Engineer: The target is the FAD-dependent sensor of blue light from Leeuwenhoekiella aequorea.

Target sequence: MIYTLTYVSTAVNLFDNTEINSVLNAVKEQNKVLNISGFLVYKEGTYLQLLEGDKEVVSKLYEKIRSDERHKNVLTLQQSQVSQRVFDDYESGFLVPNNTNLIFDLNSYLKYLRLLEDKEVNQIITIVESIYSKM

Starting binder: MSIDDVIEKWILLALPYANNAREIRIVIELMNRYVQRIEEIVESSSEEEDDEDVSFEEVEEILDESFEEILRVLREARQ

Folding the sequences together gives this model.
Amino acid sequence: MIYTLTYVSTAVNLFDNTEINSVLNAVKEQNKVLNISGFLVYKEGTYLQLLEGDKEVVSKLYEKIRSDERHKNVLTLQQSQVSQRVFDDYESGFLVPNNTNLIFDLNSYLKYLRLLEDKEVNQIITIVESIYSKM
Amino acid sequence: MSIDDVIEKWILLALPYANNAREIRIVIELMNRYVQRIEEIVESSSEEEDDEDVSFEEVEEILDESFEEILRVLREARQ
């Protein structure tokens, strides 16, 4: 079983592209070591992240995320266990987009996942799309 | 159904009030303040002998209150 958790938060400071790239690359490297997959999207002061992996590993990471001073207003959107990774085809670690073109790629991937017709996956995708569309 | 499940469903009901990126940040901040109130109530109730049912009713009351405040704050931000 794979544990999946999605949250949204607001940035303490609005970052330029160079600053946000540095933050996202550091997150990707850390999550790769932890065997965590998913994504982290930043757009106009909002973070949206999905974490997949071992439940204890993801839960401990989420505790650190909630206390990270780079963001605030951390809201858990969903948490569940699934039979297989939702984003394991994207990368073995963390894929973190940093521009509008990467946002396009996430939407296309979510549309593809809906074609698999898995009810638990579709609920997660619906949550992600509802936030992403407003960012 | 858990309190966490109730909160997660409420978040999905509240987010459509936002119309743009600035408003999504405003709604997220408001929702977080209500979640913090709920978490404080849940922690206080678990310390009492009869804490299992009372917290749920208070949670629903707080969530009902939230929709009116979200609309009010968004109207002010749009002026």
């Amino acid at each position: 079983m794979i544990y999946t958790l999605t949250y949204v938060s607001t940035a303490v400071n609005l970052f330029d592209n160079t600053e946000i790239n540095s933050v996202l690359n550091a997150v990707k490297e850390q999550n790769k070591v932890l065997n965590i997959s998913g994504f982290l999207v930043y757009k106009e002061g909002t973070y949206l992240q999905l974490l997949e992996g071992d439940k204890e590993v993801v839960s401990k990471l989420y505790e650190k995320i909630r206390s990270d001073e780079r963001h605030k207003n951390v809201l858990t959107l969903q948490q569940s266990q699934v039979s297989q990774r939702v984003f394991d085809d994207y990368e073995s670690g963390f894929l973190v987009p940093n521009n509008t073109n990467l946002i396009f790629d996430l939407n296309s991937y979510l549309k593809y996942l809906r074609l698999l017709e898995d009810k638990e996956v579709n609920q997660i995708i619906t949550i992600v799309e509802s936030i992403y569309s407003k960012m | 159904m858990s309190i966490d499940d109730v909160i997660e469903k409420w978040i999905l009901l509240a987010l459509p009030y936002a119309n743009n990126a600035r408003e999504i940040r405003i709604v997220i901040e408001l929702m977080n303040r209500y979640v913090q109130r709920i978490e404080e109530i849940v922690e206080s109730s678990s310390e009492e002998e009869d804490d299992e049912d009372v917290s749920f009713e208070e949670v629903e009351e707080i969530l009902d209150e939230s929709f009116e405040e979200i609309l009010r704050v968004l109207r002010e931000a749009r002026q």

Analyst: However plausible they seem, these structures and binding effects are computed, not measured.

Engineer: What do the binder swaps Arg25Lys and Met31Tyr do?

Analyst: They bring a large predicted loss. In the binder's second helix, Arg25 hydrogen-bonds to the backbone of target Glu44, and Met31 rests on target Leu75. Lysine may miss that bond, or tyrosine may crowd the leucine, but the variant has no reliable placement to show which.

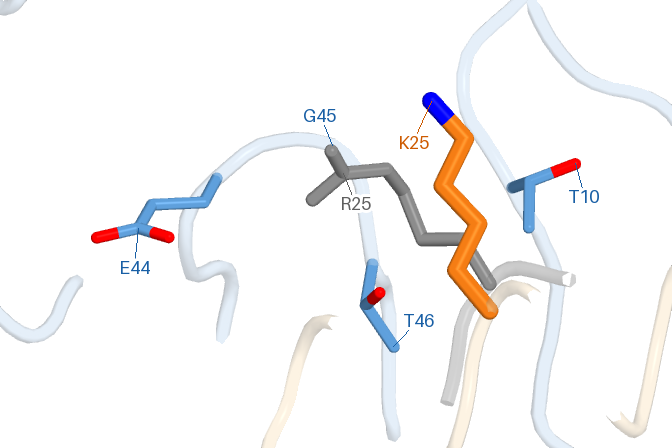
Arg25Lys near target Thr10, Glu44 and Gly45, with the old side chain gray, the new orange and target residues blue. Dashes in these pictures mark polar contacts in a single prediction; only those that persist from model to model count as bonds in the text.

Engineer: And Leu15Arg, Glu29Arg and Val35Thr?

Analyst: That set is predicted to be very harmful, leaving no dependable binding mode. The original residues meet target Ile131, Asn73 and, faintly, Leu75, respectively. Putting a charge against hydrophobic Ile131 is one plausible cause.

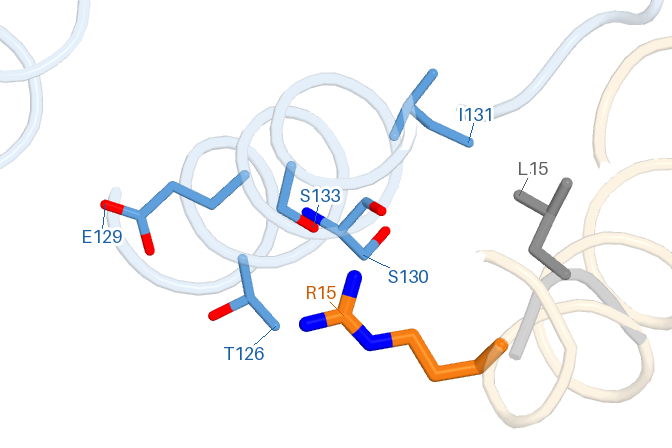
Leu15Arg laid onto the earlier pose, near target Ser130 and Ile131.

Engineer: How about Leu15Val with Ile28Phe?

Analyst: A large predicted loss, with the docking uncertain. Binder Ile28 sits against target strand residues Val8, Thr10 and Leu75, where a rigid ring may not fit. Valine may also fall short of target Ile131.

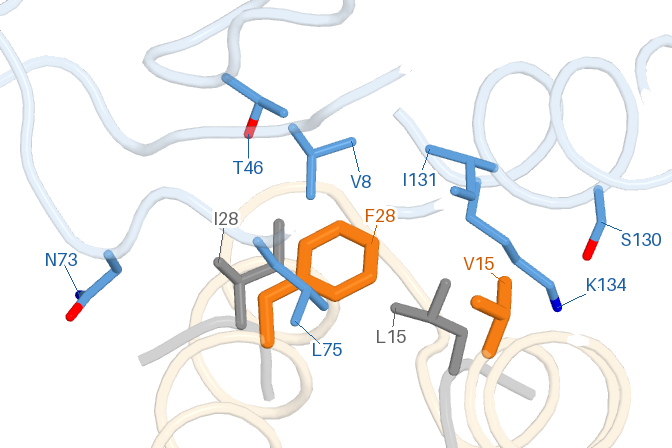
Ile28Phe and Leu15Val near target Val8, Leu75 and Ile131.

Engineer: What about Met31Ala and Asn32Ser?

Analyst: The pair is predicted to be helpful, and this design becomes the current lead. Alanine only grazes target Leu75, while serine gives up a hydrogen bond to target Asn73 but lies against both residues. Smaller side chains may let the helix settle better, though neither swap is tested alone.

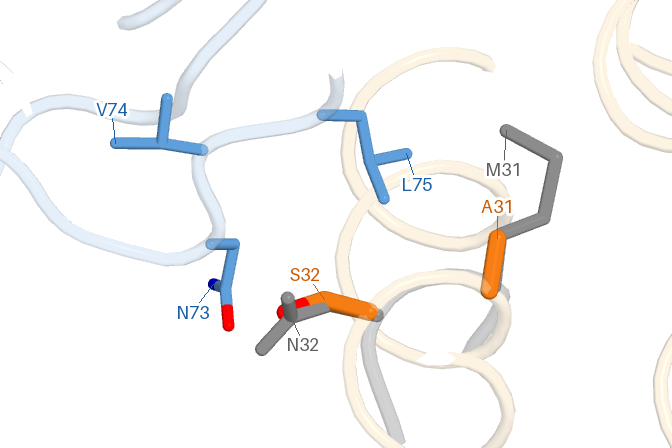
Asn32Ser and Met31Ala beside target Asn73 and Leu75.

Engineer: Building on that, Glu8Ser and Leu15Phe?

Analyst: They are predicted to be harmless but no better, so neither is kept. In the binder's first helix, Glu8 touches target Leu77 and Gln78 and hydrogen-bonds to Gln79; serine bonds to the backbone of target Thr76 instead. Phenylalanine preserves the hydrophobic contact with target Ile131.

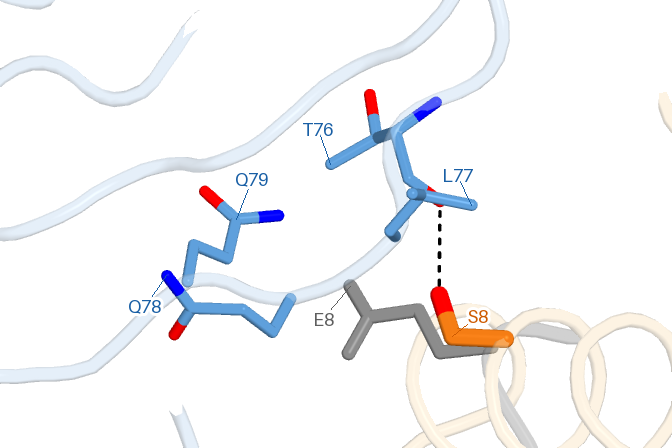
Glu8Ser beside target Thr76 through Gln79.

Engineer: What comes of Pro16Ala with Ile28Met?

Analyst: A predicted gain, and both join the current lead. Methionine keeps target Val8, Thr10 and Leu75 and trades Asn73 for Ser9, perhaps because a flexible chain follows the strands better. Alanine retains proline's backbone hydrogen bond to target Lys134, and binder Leu15 adds another. Either swap could be responsible.

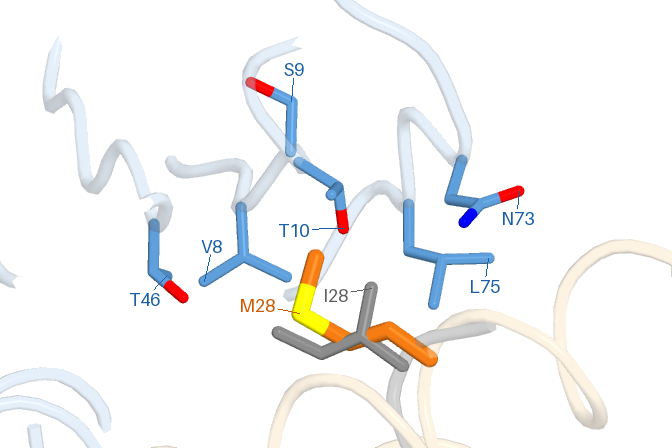
Ile28Met among target Val8, Ser9, Thr10 and Leu75.

Engineer: And Glu8Gln with Ile24Leu?

Analyst: The prediction is essentially unchanged, and the current lead stays. Glutamine keeps target Thr76 and Leu77 but loses Gln78 and the Gln79 bond. Leucine, similar to isoleucine in size and chemistry, covers the same target Lys134 and Met135.

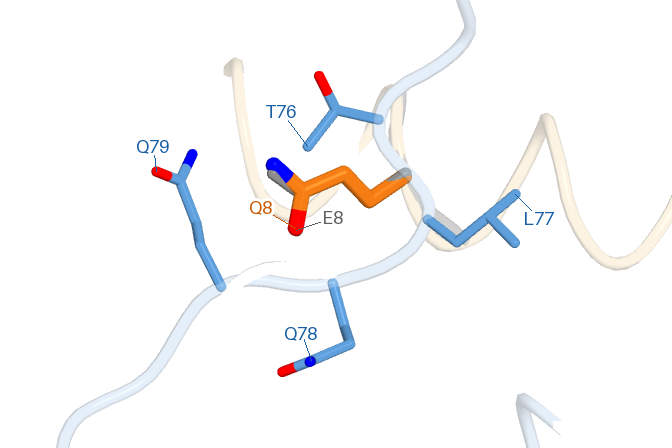
Glu8Gln alongside target Thr76 through Gln79.

Engineer: How do Leu15Ala, Ala18Ser and Ala21Phe fare?

Analyst: They are predicted to be very harmful, and no trustworthy complex emerges. Binder Ala21 lies close enough for a backbone-to-backbone bond with target Lys134, so a ring may push the chains apart. Shortening binder Leu15 could also uncover target Ile131.

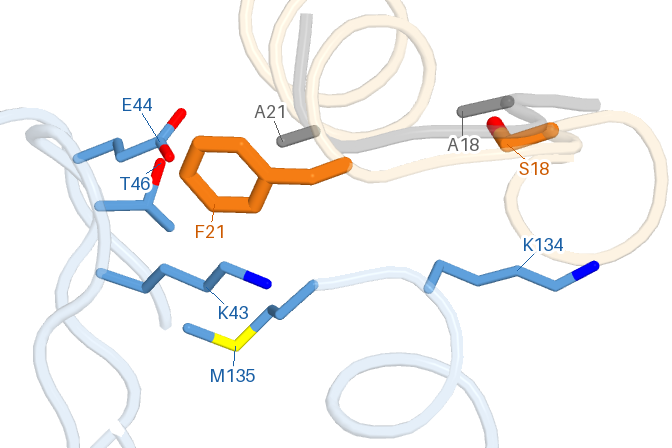
Ala21Phe and Ala18Ser near target Glu44, Lys134 and Met135.

Engineer: What of Asn20Trp and Glu29Asn?

Analyst: A large predicted loss, without a reliable pose. In the current lead, binder Glu29 forms a salt bridge with target Lys72, which neutral asparagine cannot make. Tryptophan also adds bulk to a binder loop that only skims target Lys134.

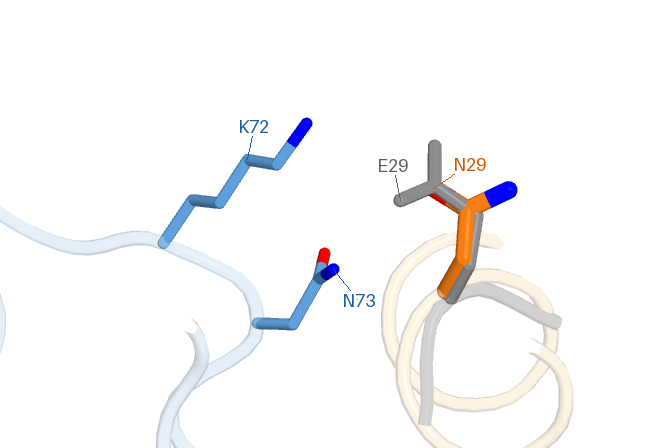
Glu29Asn laid onto the earlier pose, beside target Lys72 and Asn73.

Engineer: Suppose we combine Val6Ala, Glu8Gln and Leu12Val?

Analyst: That is predicted to be harmless, leaving the current lead in place. Binder position 6 has no lasting target contact, and glutamine again drops the bond to target Gln79. The smaller valine still reaches target Leu77 and Ile127.

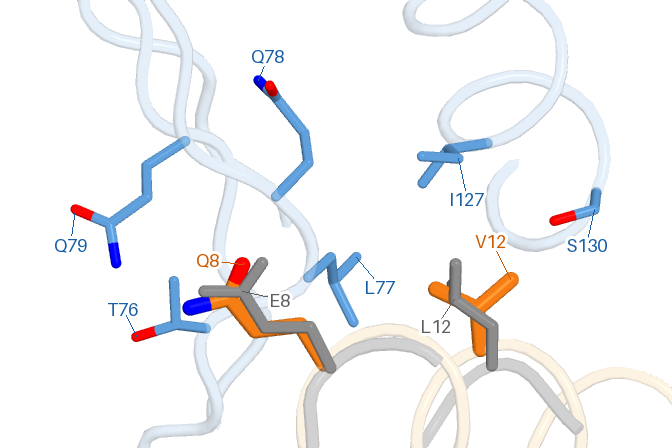
Glu8Gln and Leu12Val near target Leu77, Gln79 and Ile127.

Engineer: And Leu12Val with Met28Gln?

Analyst: This is a predicted loss. Valine keeps its contacts and is tolerated in the previous design, which points toward glutamine. It hydrogen-bonds to target Thr10 and the Ser9 backbone, but that may not repay burying a polar amide. The salt bridge to target Lys72 also disappears.

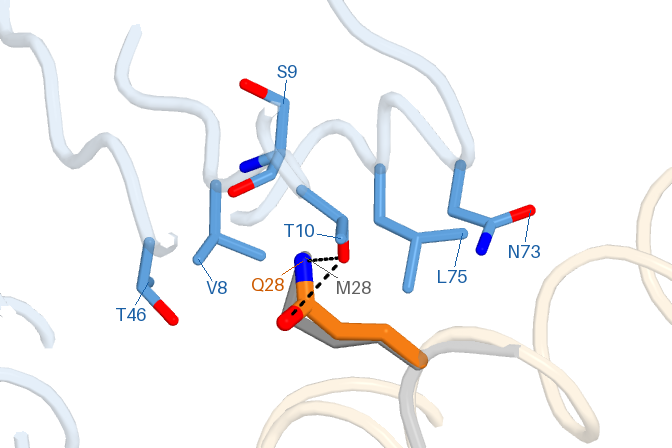
Met28Gln among target Val8, Ser9, Thr10 and Leu75.

Engineer: What happens with Ala18Phe, Ala21Val and Met28Phe?

Analyst: The predicted loss is large, and the binder's placement is unclear. Both alanines bond through their backbones to target Lys134, an approach that extra bulk could obstruct. A ring at binder position 28 is again suspect.

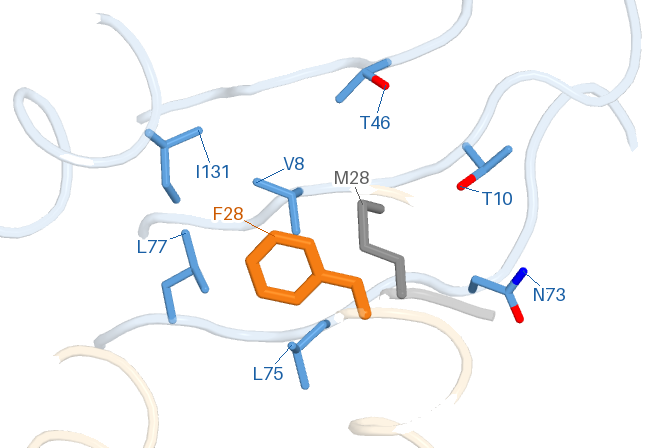
Met28Phe near target Val8, Thr10 and Leu75.

Engineer: How about Ala16Val, Glu29Asp and Glu39Gln?

Analyst: They are predicted to be harmful. Valine keeps the backbone bond to target Lys134. However, the shorter aspartate loses the salt bridge to target Lys72, and neutral glutamine loses the one to target Arg66, suggesting these charge pairs contribute.

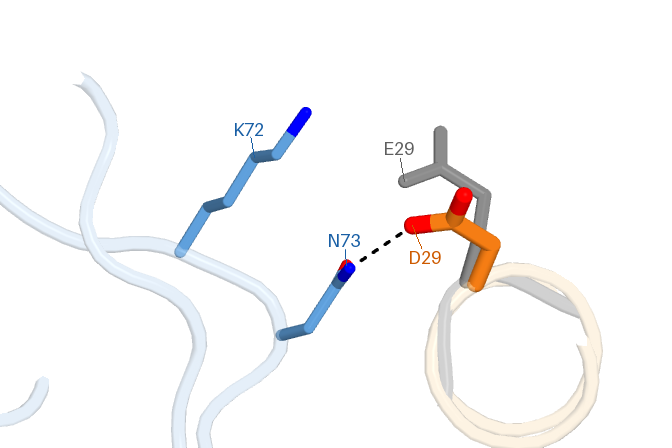
Glu29Asp beside target Lys72 and Asn73.

Engineer: And Ile11Trp with Asn20Tyr?

Analyst: A large predicted loss, with no convincing arrangement of the chains. Binder Ile11 leans on target Leu75, where tryptophan may be too big, though the loop tyrosine could share the blame.

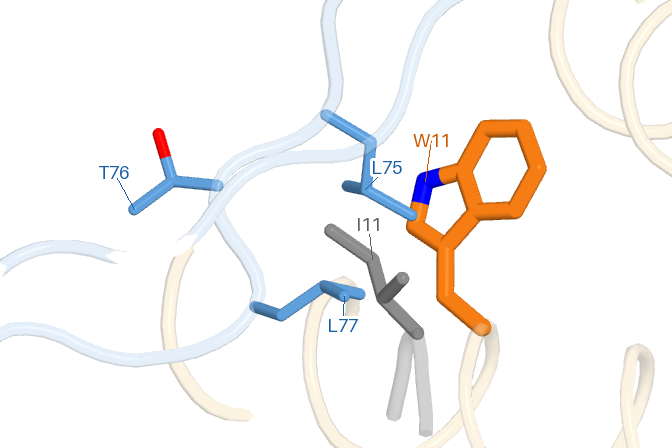
Ile11Trp near target Leu75, Thr76 and Leu77.

Engineer: What do Leu15Arg and Ile24Val give?

Analyst: They are predicted to be very harmful, and the docking is unresolved. Arginine would again bring charge to target Ile131, while valine would offer less surface to target Lys134 and Met135.

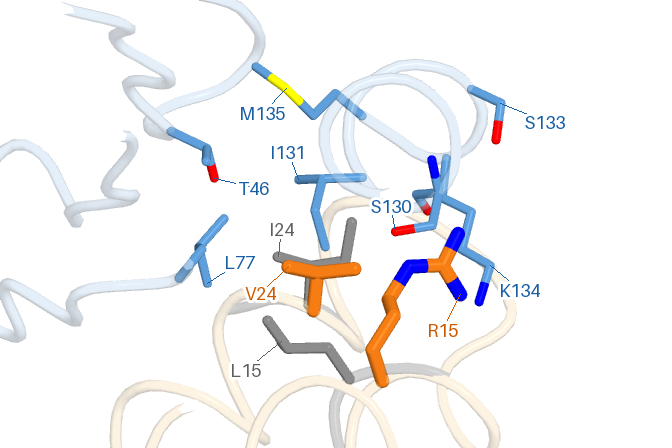
Leu15Arg and Ile24Val laid onto the earlier pose, near target Ile131, Lys134 and Met135.

Engineer: And Glu8Ser with Ala31Trp?

Analyst: The predicted loss is large. Tryptophan still contacts target Leu75, but serine only brushes target Thr76 and Leu77, and binder Ala21 and Ile24 lose target Glu44 and Met135, respectively. Since an earlier design tolerates Glu8Ser, the bulky ring may be tilting the helix away.

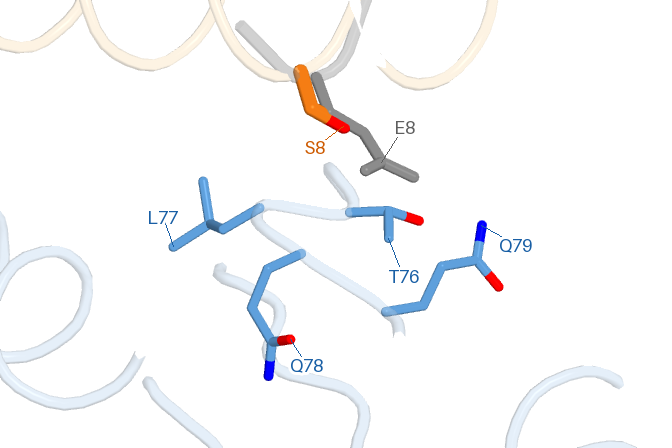
Glu8Ser next to target Thr76 through Gln79.

Engineer: What about Arg25Thr and Met28Tyr?

Analyst: That pair is predicted to be very harmful and yields no credible pose. Threonine is probably too short to bond to the backbone of target Glu44, and tyrosine puts a ring where methionine fits against the target's strands.

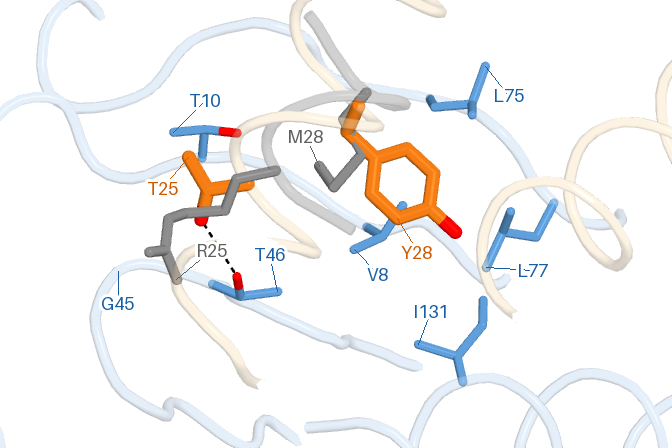
Met28Tyr and Arg25Thr near target Val8, Thr10, Gly45 and Leu75.

Engineer: How do Ile11Tyr, Ala31Ser and Ser32Val compare?

Analyst: They give a large predicted loss. Tyrosine stays on target Leu75, serine hardly reaches it, and valine lacks the hydroxyl to keep the current lead's hydrogen bond to target Asn73. Contacts with target Glu44, Gln78 and Met135 also drop away, suggesting a broader shift.

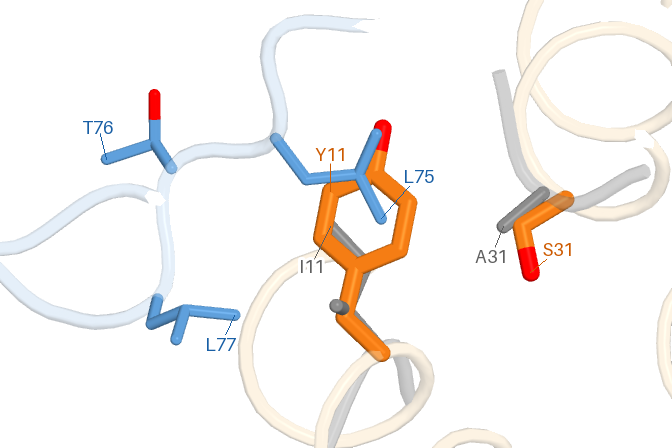
Ile11Tyr and Ala31Ser beside target Leu75, Thr76 and Leu77.

Engineer: And Leu12Val, Ile24Leu and Ser66Gly?

Analyst: Together they are predicted to be helpful, and all enter the current lead. Valine keeps target Leu77 and Ile127, leucine keeps target Lys134 and Met135, and position 66, in the binder's third helix, makes no sustained contact. Packing extends to target Gln79 and Thr46, while binder Leu15 and Ser32 lose hydrogen bonds. These contacts do not clearly explain the gain.

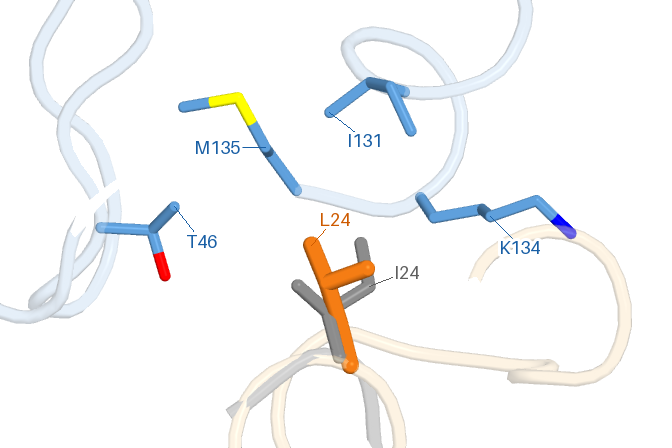
Ile24Leu near target Thr46, Ile131, Lys134 and Met135.

Engineer: Which design comes out best overall?

Analyst: That one, with a large predicted gain over the start. It carries Leu12Val, Pro16Ala, Ile24Leu, Ile28Met, Met31Ala, Asn32Ser and Ser66Gly.

Final binder: MSIDDVIEKWIVLALAYANNARELRIVMELASRYVQRIEEIVESSSEEEDDEDVSFEEVEEILDEGFEEILRVLREARQ

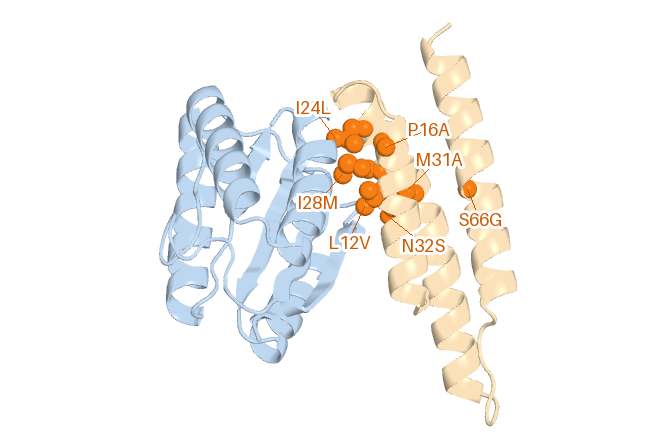
The final complex, with the target pale blue, the binder pale orange and side chains that differ from the start as orange spheres.

Engineer: So what does this target want from a binder?

Analyst: The predictions favor a hydrophobic center: flexible binder Met28 across target Val8, Thr10 and Leu75, leucine or phenylalanine at binder 15 against target Ile131, and aliphatic side chains at binder 11, 12 and 24. They favor small residues at binder 31 and 32, and alanines at 16, 18 and 21, whose backbones hold target Lys134.

Among polar contacts, they support keeping binder Arg25 for the backbone of target Glu44, Glu39 for target Arg66 and, less certainly, Glu29 near target Lys72. Binder position 8 is more forgiving. Because the swaps come in groups, each preference is an inference, but the predictions argue against rings at binder 11, 21, 28 and 31, a polar amide at 28, and a charged or shortened side chain at 15.